The starting design is a minibinder of 76 residues, with two helices, a long loop and a short strand, set against a DUF3168 domain-containing protein from Hyphomicrobiales.

Target sequence: MSSDPSLALQAAFLHAIVDGAPAVAGRVYDTPPASAVFPYVTIGEIQVNADLADCYGGSESFVDVHVWSRAVGFPEAKRIADGIRDALHDVELTLEDHSLGLLHFRDARTLRDPDGVTNHIAMTFRALTQPA

Starting design: MSRKLAFLLQVYLAYLKGRIPYRPPYTPYDPNGYDPNGYDPNYDVEDYERGDDSSPDAYLRRLLDSIKRLIRRLLA

Structure prediction before any mutation:
């Protein structure tokens, strides 16, 4: 049994985000295609730390989620981010080979890419998990 | 005792005893123009939102609330 929850978290996040962000029409990626259609979401870095190993082999993980939009202004990206937040924050997700203790929204940054046309919201979630 | 309840209680106690560091949310852009995480200075941070667990005390309170909800489900 793997103690690293990264794959389980990524899979669960992907399923939840597809349901919570219908505007992206299933365009949720690990690595987006070169010709990705906007809007889309990427599941970014998953940082797993072992500080909770003495707590039944637990882990604290930080999961990055990115919203990408080319609508005029930020409303489209913000609505997508709100849906993602609602689909994940304090929600009980089923994880493969792991048990989710809690899942909380940590923060979000709204950014405009240097190209002046791409809107980006970078979100971070905190997950506490233990092996099943 | 359920595995999830035992886990969250042990995590709660570990935080209370100072055995686990609290990791704060992302701090907005440094006004001196430096971002050690590789932030591109040509980016404009238009808005910043922080979750309800933005302090150690708030995080512990939220964790305790999760524990209470689990206990209530087990007693129902």
């Amino acid at each position: 049994m793997s103690s690293d929850p990264s794959l389980a978290l990524q899979a669960a996040f992907l399923h939840a985000i597809v349901d919570g962000a219908p505007a992206v029409a299933g365009r949720v990626y690990d690595t987006p295609p070169a010709s990705a259609v906007f809007p889309y979401v990427t599941i970014g870095e998953i940082q797993v730390n072992a500080d909770l190993a003495d707590c039944y082999g637990g882990s604290e993980s930080f999961v990055d989620v990115h919203v990408w939009s080319r609508a005029v202004g930020f409303p489209e990206a913000k609505r997508i981010a709100d849906g993602i937040r609602d689909a994940l924050h304090d929600v009980e997700l089923t994880l493969e080979d792991h048990s989710l203790g809690l899942l909380h929204f940590r923060d979000a940054r709204t950014l405009r890419d240097p190209d002046g046309v791409t809107n980006h919201i970078a979100m971070t979630f905190r997950a506490l998990t233990q092996p099943a | 005792m359920s595995r999830k309840l035992a886990f969250l209680l042990q995590v709660y106690l570990a935080y209370l005893k100072g055995r686990i560091p609290y990791r704060p949310p992302y701090t907005p852009y440094d006004p001196n123009g430096y971002d050690p995480n590789g932030y591109d200075p040509n980016y404009d941070v238009e808005d910043y939102e922080r979750g309800d667990d933005s302090s150690p005390d708030a995080y512990l309170r939220r964790l305790l609330d999760s524990i209470k909800r689990l206990i209530r489900r087990l007693l129902a």

The binder's first helix lies across the target's Cys55, Tyr56 and Gly101, and its loop passes over Asp51 and Phe62. Its strand pairs with the target's backbone from Arg106 to Thr110, while its second helix faces His104 and Asp90. All structures and outcomes here are computed, and none has been measured. Mutated residues always belong to the binder, and the partners they touch belong to the target. Each variant is built on the incumbent, the best design so far, and compared with it.

The first variant changes Thr27 to Ser, Tyr59 to Trp and Ser66 to Lys. Thr27 has no steady partner, Tyr59 rests on Arg126, and Ser66 grazes Asp90. It ranks better and becomes the incumbent. Trp59 spreads over Leu102, His104, Arg126 and Leu128, while Lys66 packs on Leu102 and forms a salt bridge with Glu92. Ser27 stays free, so the broader ring and the new charge pair are the likely contributors.

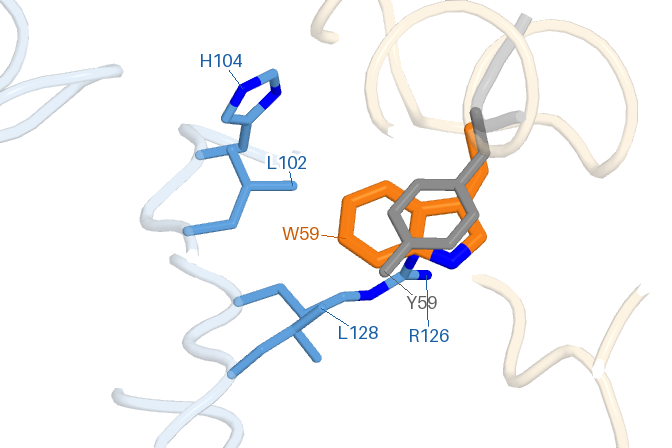
Tyr59 to Trp beside the target's Leu102, His104, Arg126 and Leu128, with the old side chain gray, the new one orange and target residues blue. Here and below, any dashes link polar atoms that lie close in one sampled model; the description keeps to bonds found in a majority of the models.

Next come Phe7 to Ser, Pro24 to Gln and Trp59 to Glu. Phe7 nestles among Cys55, Gly58, Gly101 and Leu128 to Gln130, Pro24 has a backbone hydrogen bond to Arg106, and Trp59 covers its new patch. Predicted binding is far weaker, with no reliable placement of the binder. Losing both aromatic rings probably removes too much packing.

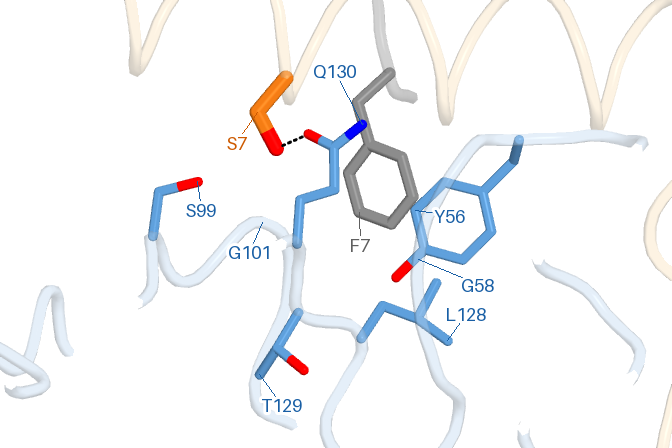
Phe7 to Ser near the target's Tyr56, Gly58, Gly101 and Leu128.

Tyr15 to Trp, Ile20 to Val and Arg62 to His alter a hydrogen bond to Glu60 and packing on Leu52 and His104, respectively. The variant ranks far worse. Its position on the target is uncertain, so no particular mutation can be blamed.

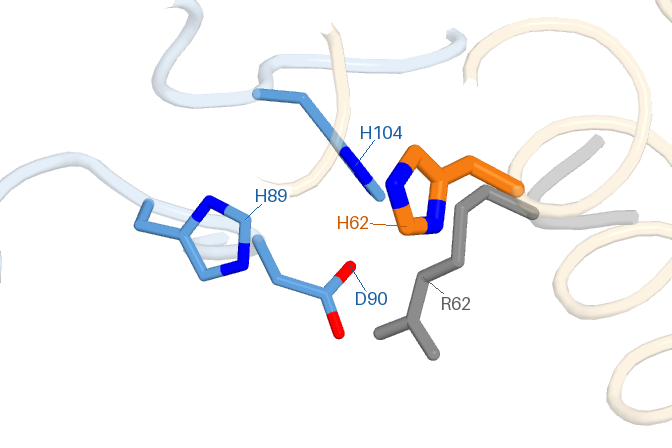
Arg62 to His with the target's His89, Asp90 and His104.

Another variant combines Leu8 to Ala, Pro21 to Phe and Tyr34 to Phe. Leu8 lies on Gly101 and Pro21 on Asp51, while Tyr34 has no lasting contact. It ranks far worse and has no dependable docking. Lost cover over Gly101 or a reshaped loop could be responsible.

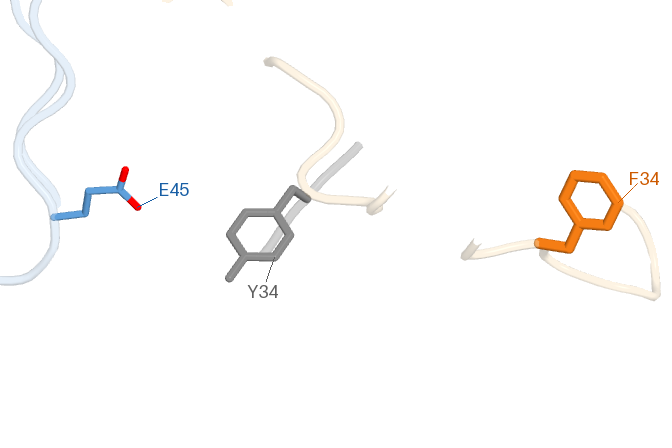
Tyr34 to Phe near the target's Glu45, laid onto the earlier design's pose.

Lys4 to Leu comes with Pro25 to Val and Arg69 to His. Lys4 pairs with Glu92, bonds to the Leu100 backbone and touches Gly101; Pro25 rests on Arg106, and Arg69 pairs with Asp90. Predicted binding falls sharply, and the arrangement is unresolved. Withdrawing positive charge from this acidic patch is a plausible cause.

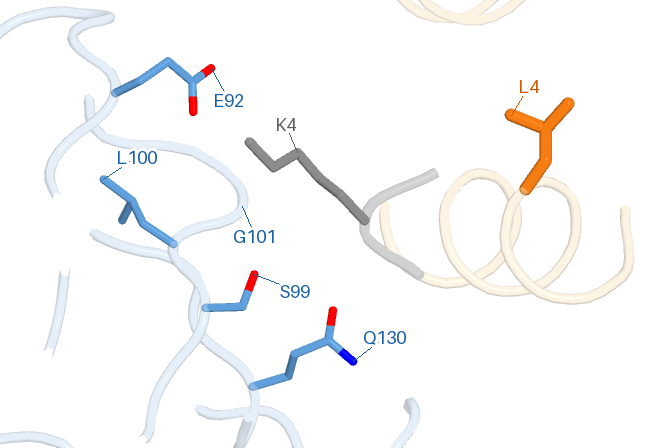
Lys4 to Leu near the target's Glu92, Leu100 and Gly101, overlaid on the earlier design's pose.

Gln10 to Ala, made alone, trims a side chain that packs on Cys55 and Tyr56. This ranks better and is carried forward. Ala10 keeps the same partners, although the binder's Arg23 leaves Asn49. Alanine favors helices and may sit more easily against this target loop.

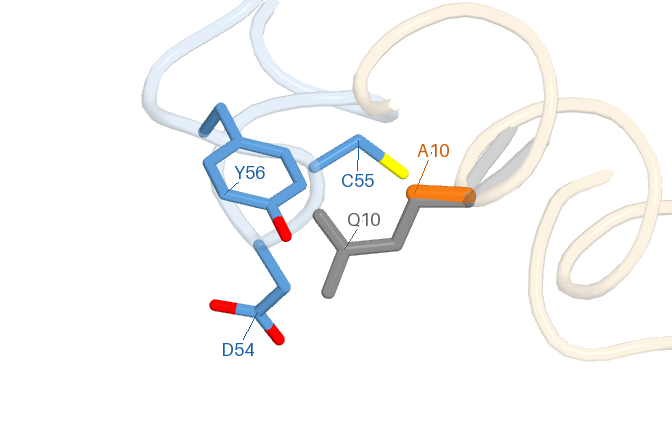
Gln10 to Ala beside the target's Asp54, Cys55 and Tyr56.

The next mutations are Lys4 to Arg, Gly33 to Glu and Arg62 to Val. Lys4 holds Glu92, Leu100 and Gly101, Gly33 has no steady partner, and Arg62 packs on and hydrogen-bonds to His104. Predicted binding is stronger, making this the incumbent. Arg4 keeps the lysine's contacts and adds a hydrogen bond to the Gly101 backbone, as its branched tip allows. Val62 retains only the packing, and Glu33 stays free. Arg4 may be what helps, outweighing losses elsewhere such as the salt bridge from the binder's Asp35 to Arg109.

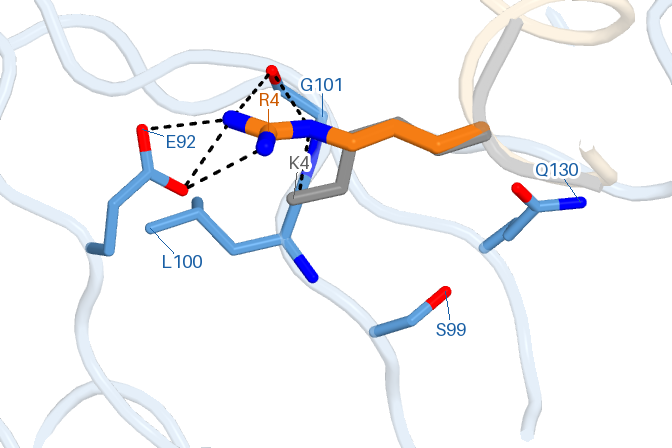
Lys4 to Arg with the target's Glu92, Leu100 and Gly101.

Tyr43 to Ile, Glu49 to Lys and Asp53 to Asn follow. Tyr43 currently has no steady contact. Glu49 pairs with Arg85, packs on Phe105 and bonds backbone to backbone with Ala108, while Asp53 pairs with Arg126 and touches His104. The variant ranks worse, and the binder shifts. Ile43 and Lys49 only brush the target, and Asn53 bonds to His104 and the Arg106 backbone. The lost salt bridges probably matter, especially as lysine would repel Arg85.

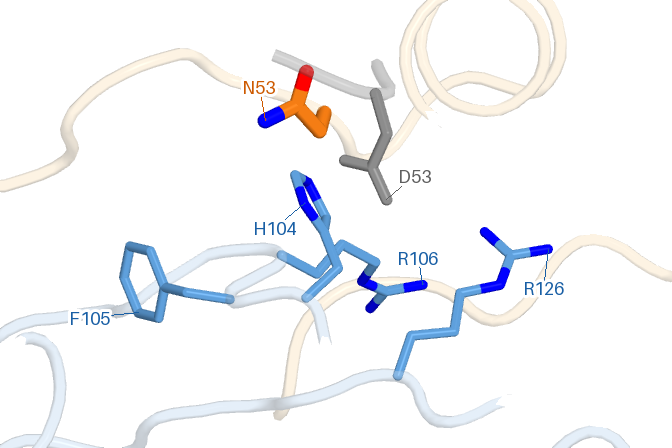
Asp53 to Asn among the target's His104, Phe105, Arg106 and Arg126.

Phe7 to Trp, Leu8 to Lys and Leu63 to His change both residues lying over Gly101 and one that skims Leu102 and Leu128. Predicted binding is much weaker, and no trustworthy complex emerges. A bulkier ring and new polar groups may fit poorly in this closely packed region.

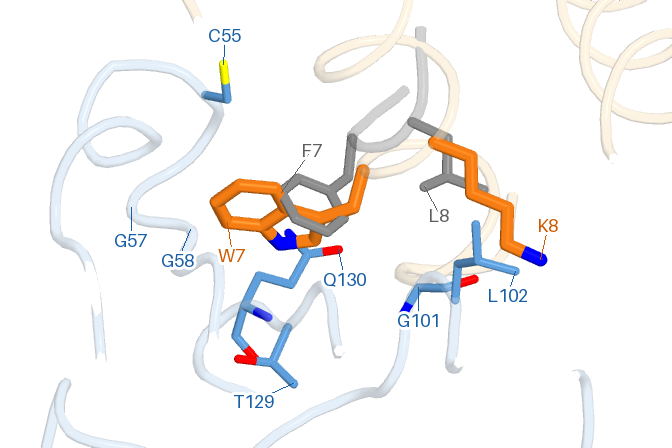
Phe7 to Trp and Leu8 to Lys near the target's Cys55, Gly101 and Leu102, laid onto the earlier design's pose.

Then come Glu46 to Arg, Asp52 to Arg and Asp53 to Asn. Glu46 packs on Phe74 and Thr110 and joins the strand pairing, Asp52 hydrogen-bonds to His104, and Asp53 pairs with Arg126. This ranks worse. Arg46 keeps the backbone bond but approaches the like charge of Arg112, Arg52 has no steady partner, and Asn53 loses the salt bridge. This arginine-rich face appears to prefer acidic partners.

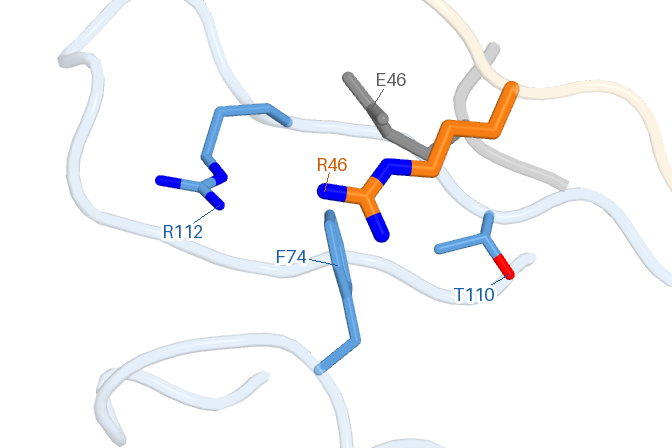
Glu46 to Arg beside the target's Phe74, Thr110 and Arg112.

Phe7 to Lys, Ala10 to Thr and Tyr26 to Phe involve the ring at Gly101, the methyl against Cys55 and Tyr56, and a loop residue without steady contact. The variant ranks far worse, with its placement in doubt. Burying a charge where the ring sat is probably costly.

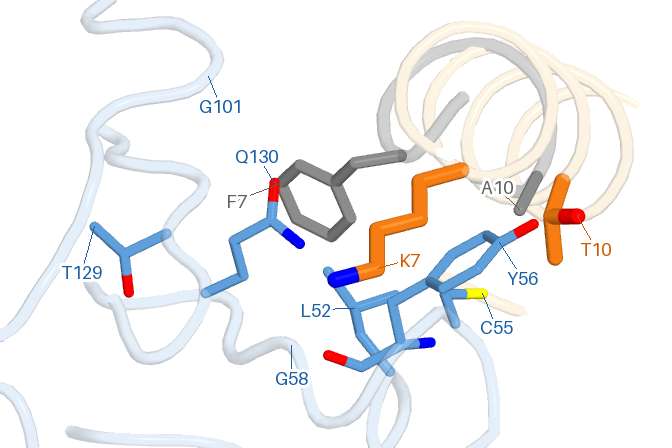
Phe7 to Lys and Ala10 to Thr near the target's Cys55, Tyr56 and Gly101, overlaid on the earlier design's pose.

Leu8 to Phe is joined by Tyr22 to Ala and Arg69 to Gln. Leu8 covers Gly101, Tyr22 grazes Arg126, and Arg69 pairs with Asp90. Predicted binding drops steeply. Phe8 reaches further, to Leu102 and Leu128, but Ala22 and Gln69 hold nothing, and the binder's Arg4 loses Glu92 and its backbone bonds. The added packing seems a poor trade for those polar contacts.

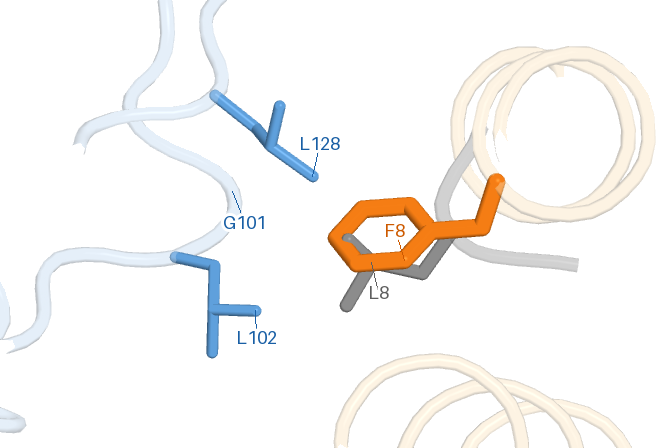
Leu8 to Phe against the target's Gly101, Leu102 and Leu128.

The following variant carries Tyr15 to Phe, Tyr26 to Trp and Asp44 to Asn. Tyr15 bonds to Glu60, Tyr26 is free, and Asp44 skims Thr110 to Arg112. It ranks about the same, so the incumbent stays. Trp26 packs on Arg109 and bonds through its backbone to Asp107, while Asn44 changes little. Phe15 lacks the hydroxyl for Glu60, and the first helix loses packing on Cys55, so gains and losses may cancel.

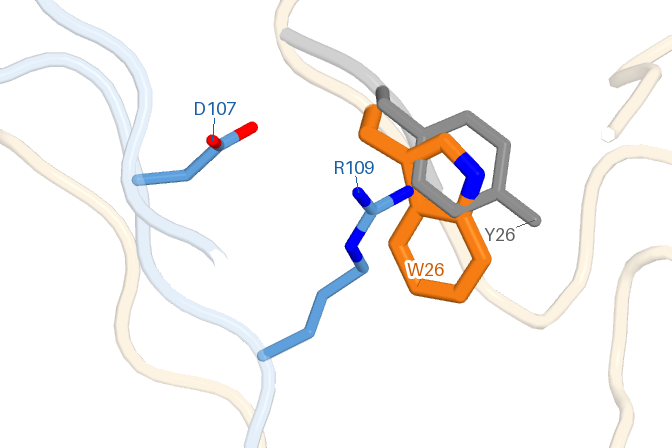
Tyr26 to Trp with the target's Asp107 and Arg109.

Phe7 to Arg, Leu8 to Phe and Ala10 to Lys rework the helix face that meets Gly101, Cys55 and Tyr56. This ranks far worse and finds no convincing fit. Long, charged side chains probably suit that largely uncharged surface badly.

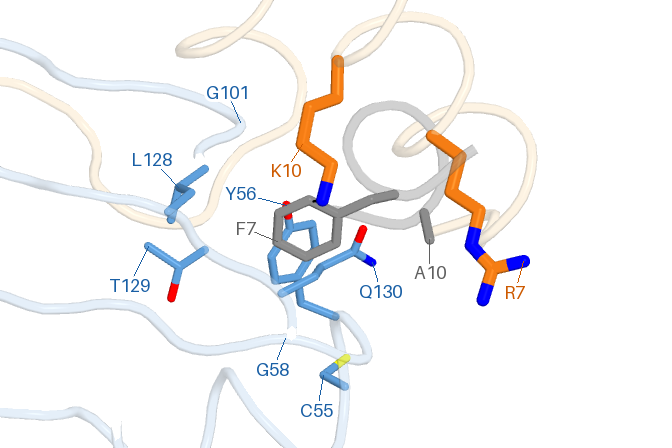
Phe7 to Arg and Ala10 to Lys near the target's Cys55, Tyr56, Gly101 and Leu128.

Next are Arg3 to His, Ala14 to Tyr and Val62 to Met. Arg3 packs on Gln130 and bonds to the Pro131 backbone, Ala14 grazes Cys55, and Val62 touches His104. Predicted binding is far weaker. His3 only brushes Gln130, Tyr14 packs on Asp54 and Cys55, and Met62 keeps His104. Losing the arginine's reach may hurt, though the contacts hardly explain so large a drop.

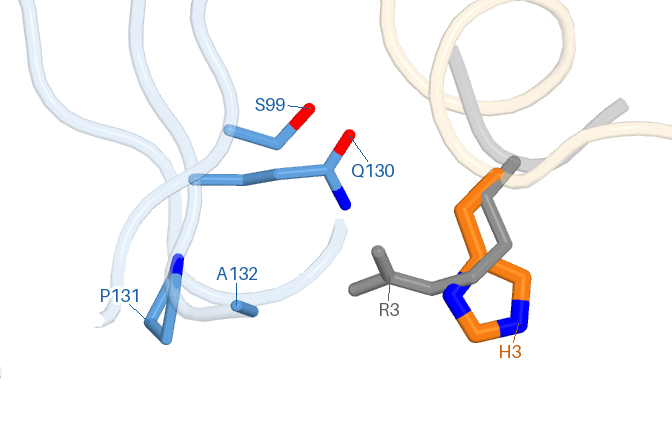
Arg3 to His beside the target's Ser99, Gln130, Pro131 and Ala132.

Pro25 to Tyr, Glu49 to Leu and Trp59 to Asp replace the packing on Arg106, the partner of Arg85 and the ring over Leu102 and Leu128. The variant ranks far worse. Tyr25 finds Gln47, Phe62, Asp64 and Thr124, and Asp59 bonds to His104 and Arg126. However, Leu128 loses the ring's cover and Leu49 cannot pair with Arg85, which likely outweighs those gains.

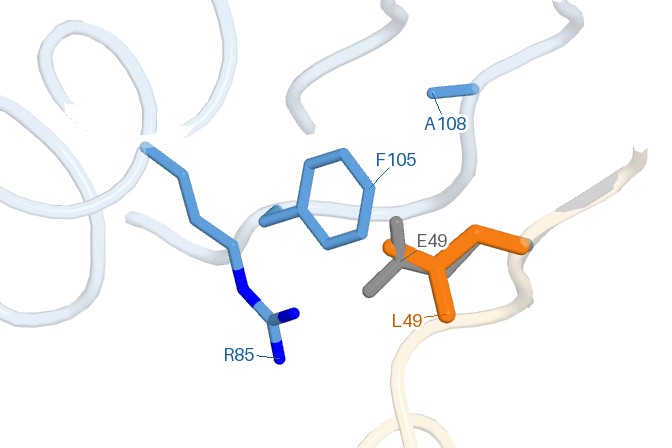
Glu49 to Leu with the target's Arg85, Phe105 and Ala108.

Phe7 to Gly, on its own, removes the ring lying among Cys55, Gly58, Gly101 and Leu128 to Gln130. Predicted binding is weaker. Gly7 merely grazes Tyr56 and Gln130, and the binder's Ala6 and Ala10 lose their packing, although its Val11 picks up Tyr56 and Leu128. The ring seems to fill the hollow and seat the helix, which glycine may also destabilize.

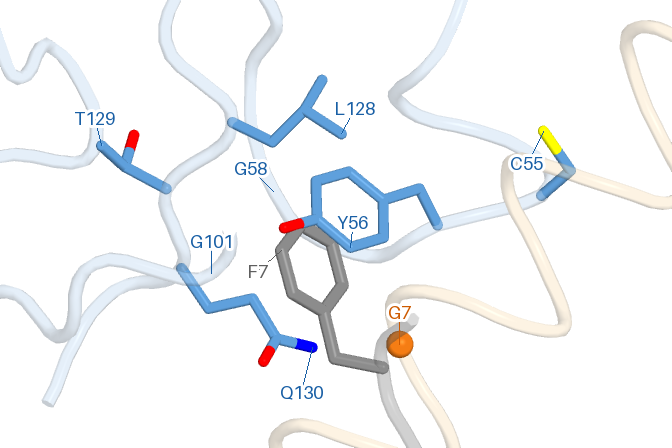
Phe7 to Gly among the target's Cys55, Tyr56, Gly101 and Leu128.

Ala6 to Val, Phe7 to Leu and Pro25 to Asn alter packing on Tyr56, the Gly101 hollow and Arg106. The result ranks far worse, without a credible docking. Leucine may be a poor substitute for a flat ring, but either companion mutation could share the blame.

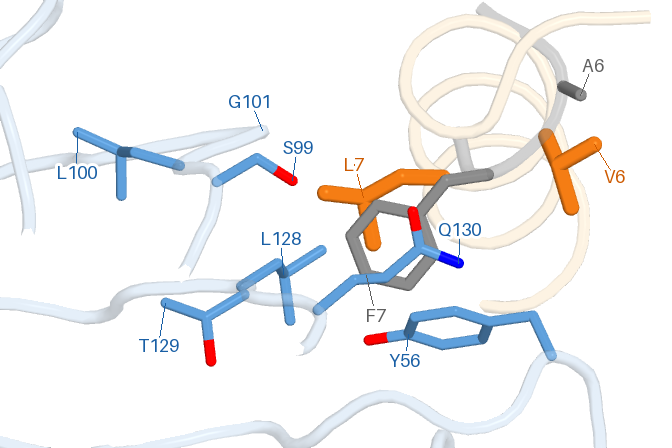
Phe7 to Leu and Ala6 to Val near the target's Tyr56, Gly101 and Leu128.

Pro24 to Arg comes with Asp44 to Glu and Asp47 to Glu. Pro24 now only brushes Arg106, Asp44 skims Thr110 to Arg112, and Asp47 pairs with Lys78 and the Thr110 backbone. The variant ranks better and becomes the incumbent. Both glutamates keep the old contacts, while Arg24 sits near the like charge of Arg106. The binder's Pro21 and Tyr43 regain Asp51 and Leu111, and its Ile20 leaves Leu52. The loop may settle more favorably, but the contacts give no clear explanation.

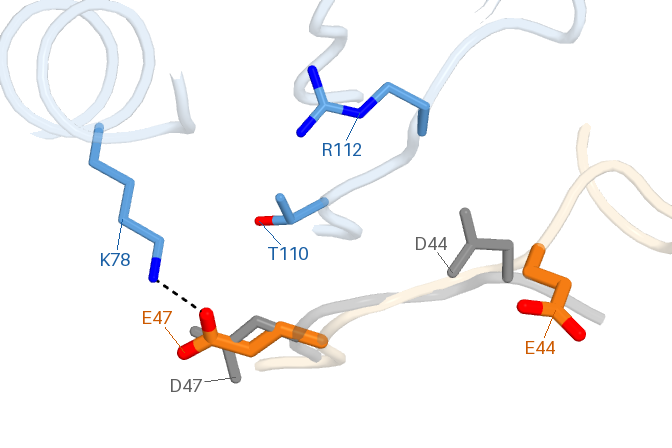
Asp47 to Glu and Asp44 to Glu with the target's Lys78, Thr110 and Arg112.

That design is the best overall, ranking far better than the start, with a confidently predicted interface. It carries Arg4, Ala10, Arg24, Ser27, Glu33, Glu44, Glu47, Trp59, Val62 and Lys66.

Final design: MSRRLAFLLAVYLAYLKGRIPYRRPYSPYDPNEYDPNGYDPNYEVEEYERGDDSSPDAWLRVLLDKIKRLIRRLLA

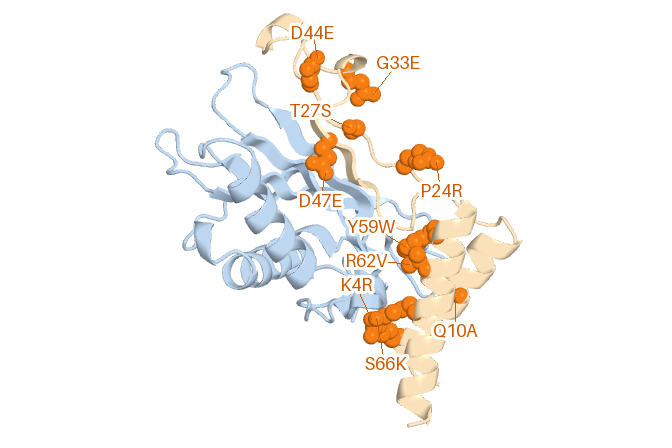
The whole final complex, with the target pale blue, the binder pale orange and side chains that differ from the start as orange spheres.

For this target, the predictions favor a first helix with Phe7 in the hollow by Gly101 and Leu128, Leu8 beside it, and a small Ala10 against Cys55 and Tyr56. On the second helix they favor a broad aromatic, Trp59, over Leu102, His104 and Leu128. Long basic side chains suit binder positions 4, 66 and 69, facing Glu92 and Asp90, and position 3, reaching the Pro131 backbone. The binder's strand is best kept paired and acidic, with Glu47, Glu49 and nearby Asp53 meeting Lys78, Arg85 and Arg126.

The predictions argue against replacing Phe7, putting charge on the helix's packing face, turning the strand's acids into bases, or trading established salt bridges for extra packing. Only Gln10 to Ala and Phe7 to Gly are tested alone, so the other preferences are inferred from mutations made together.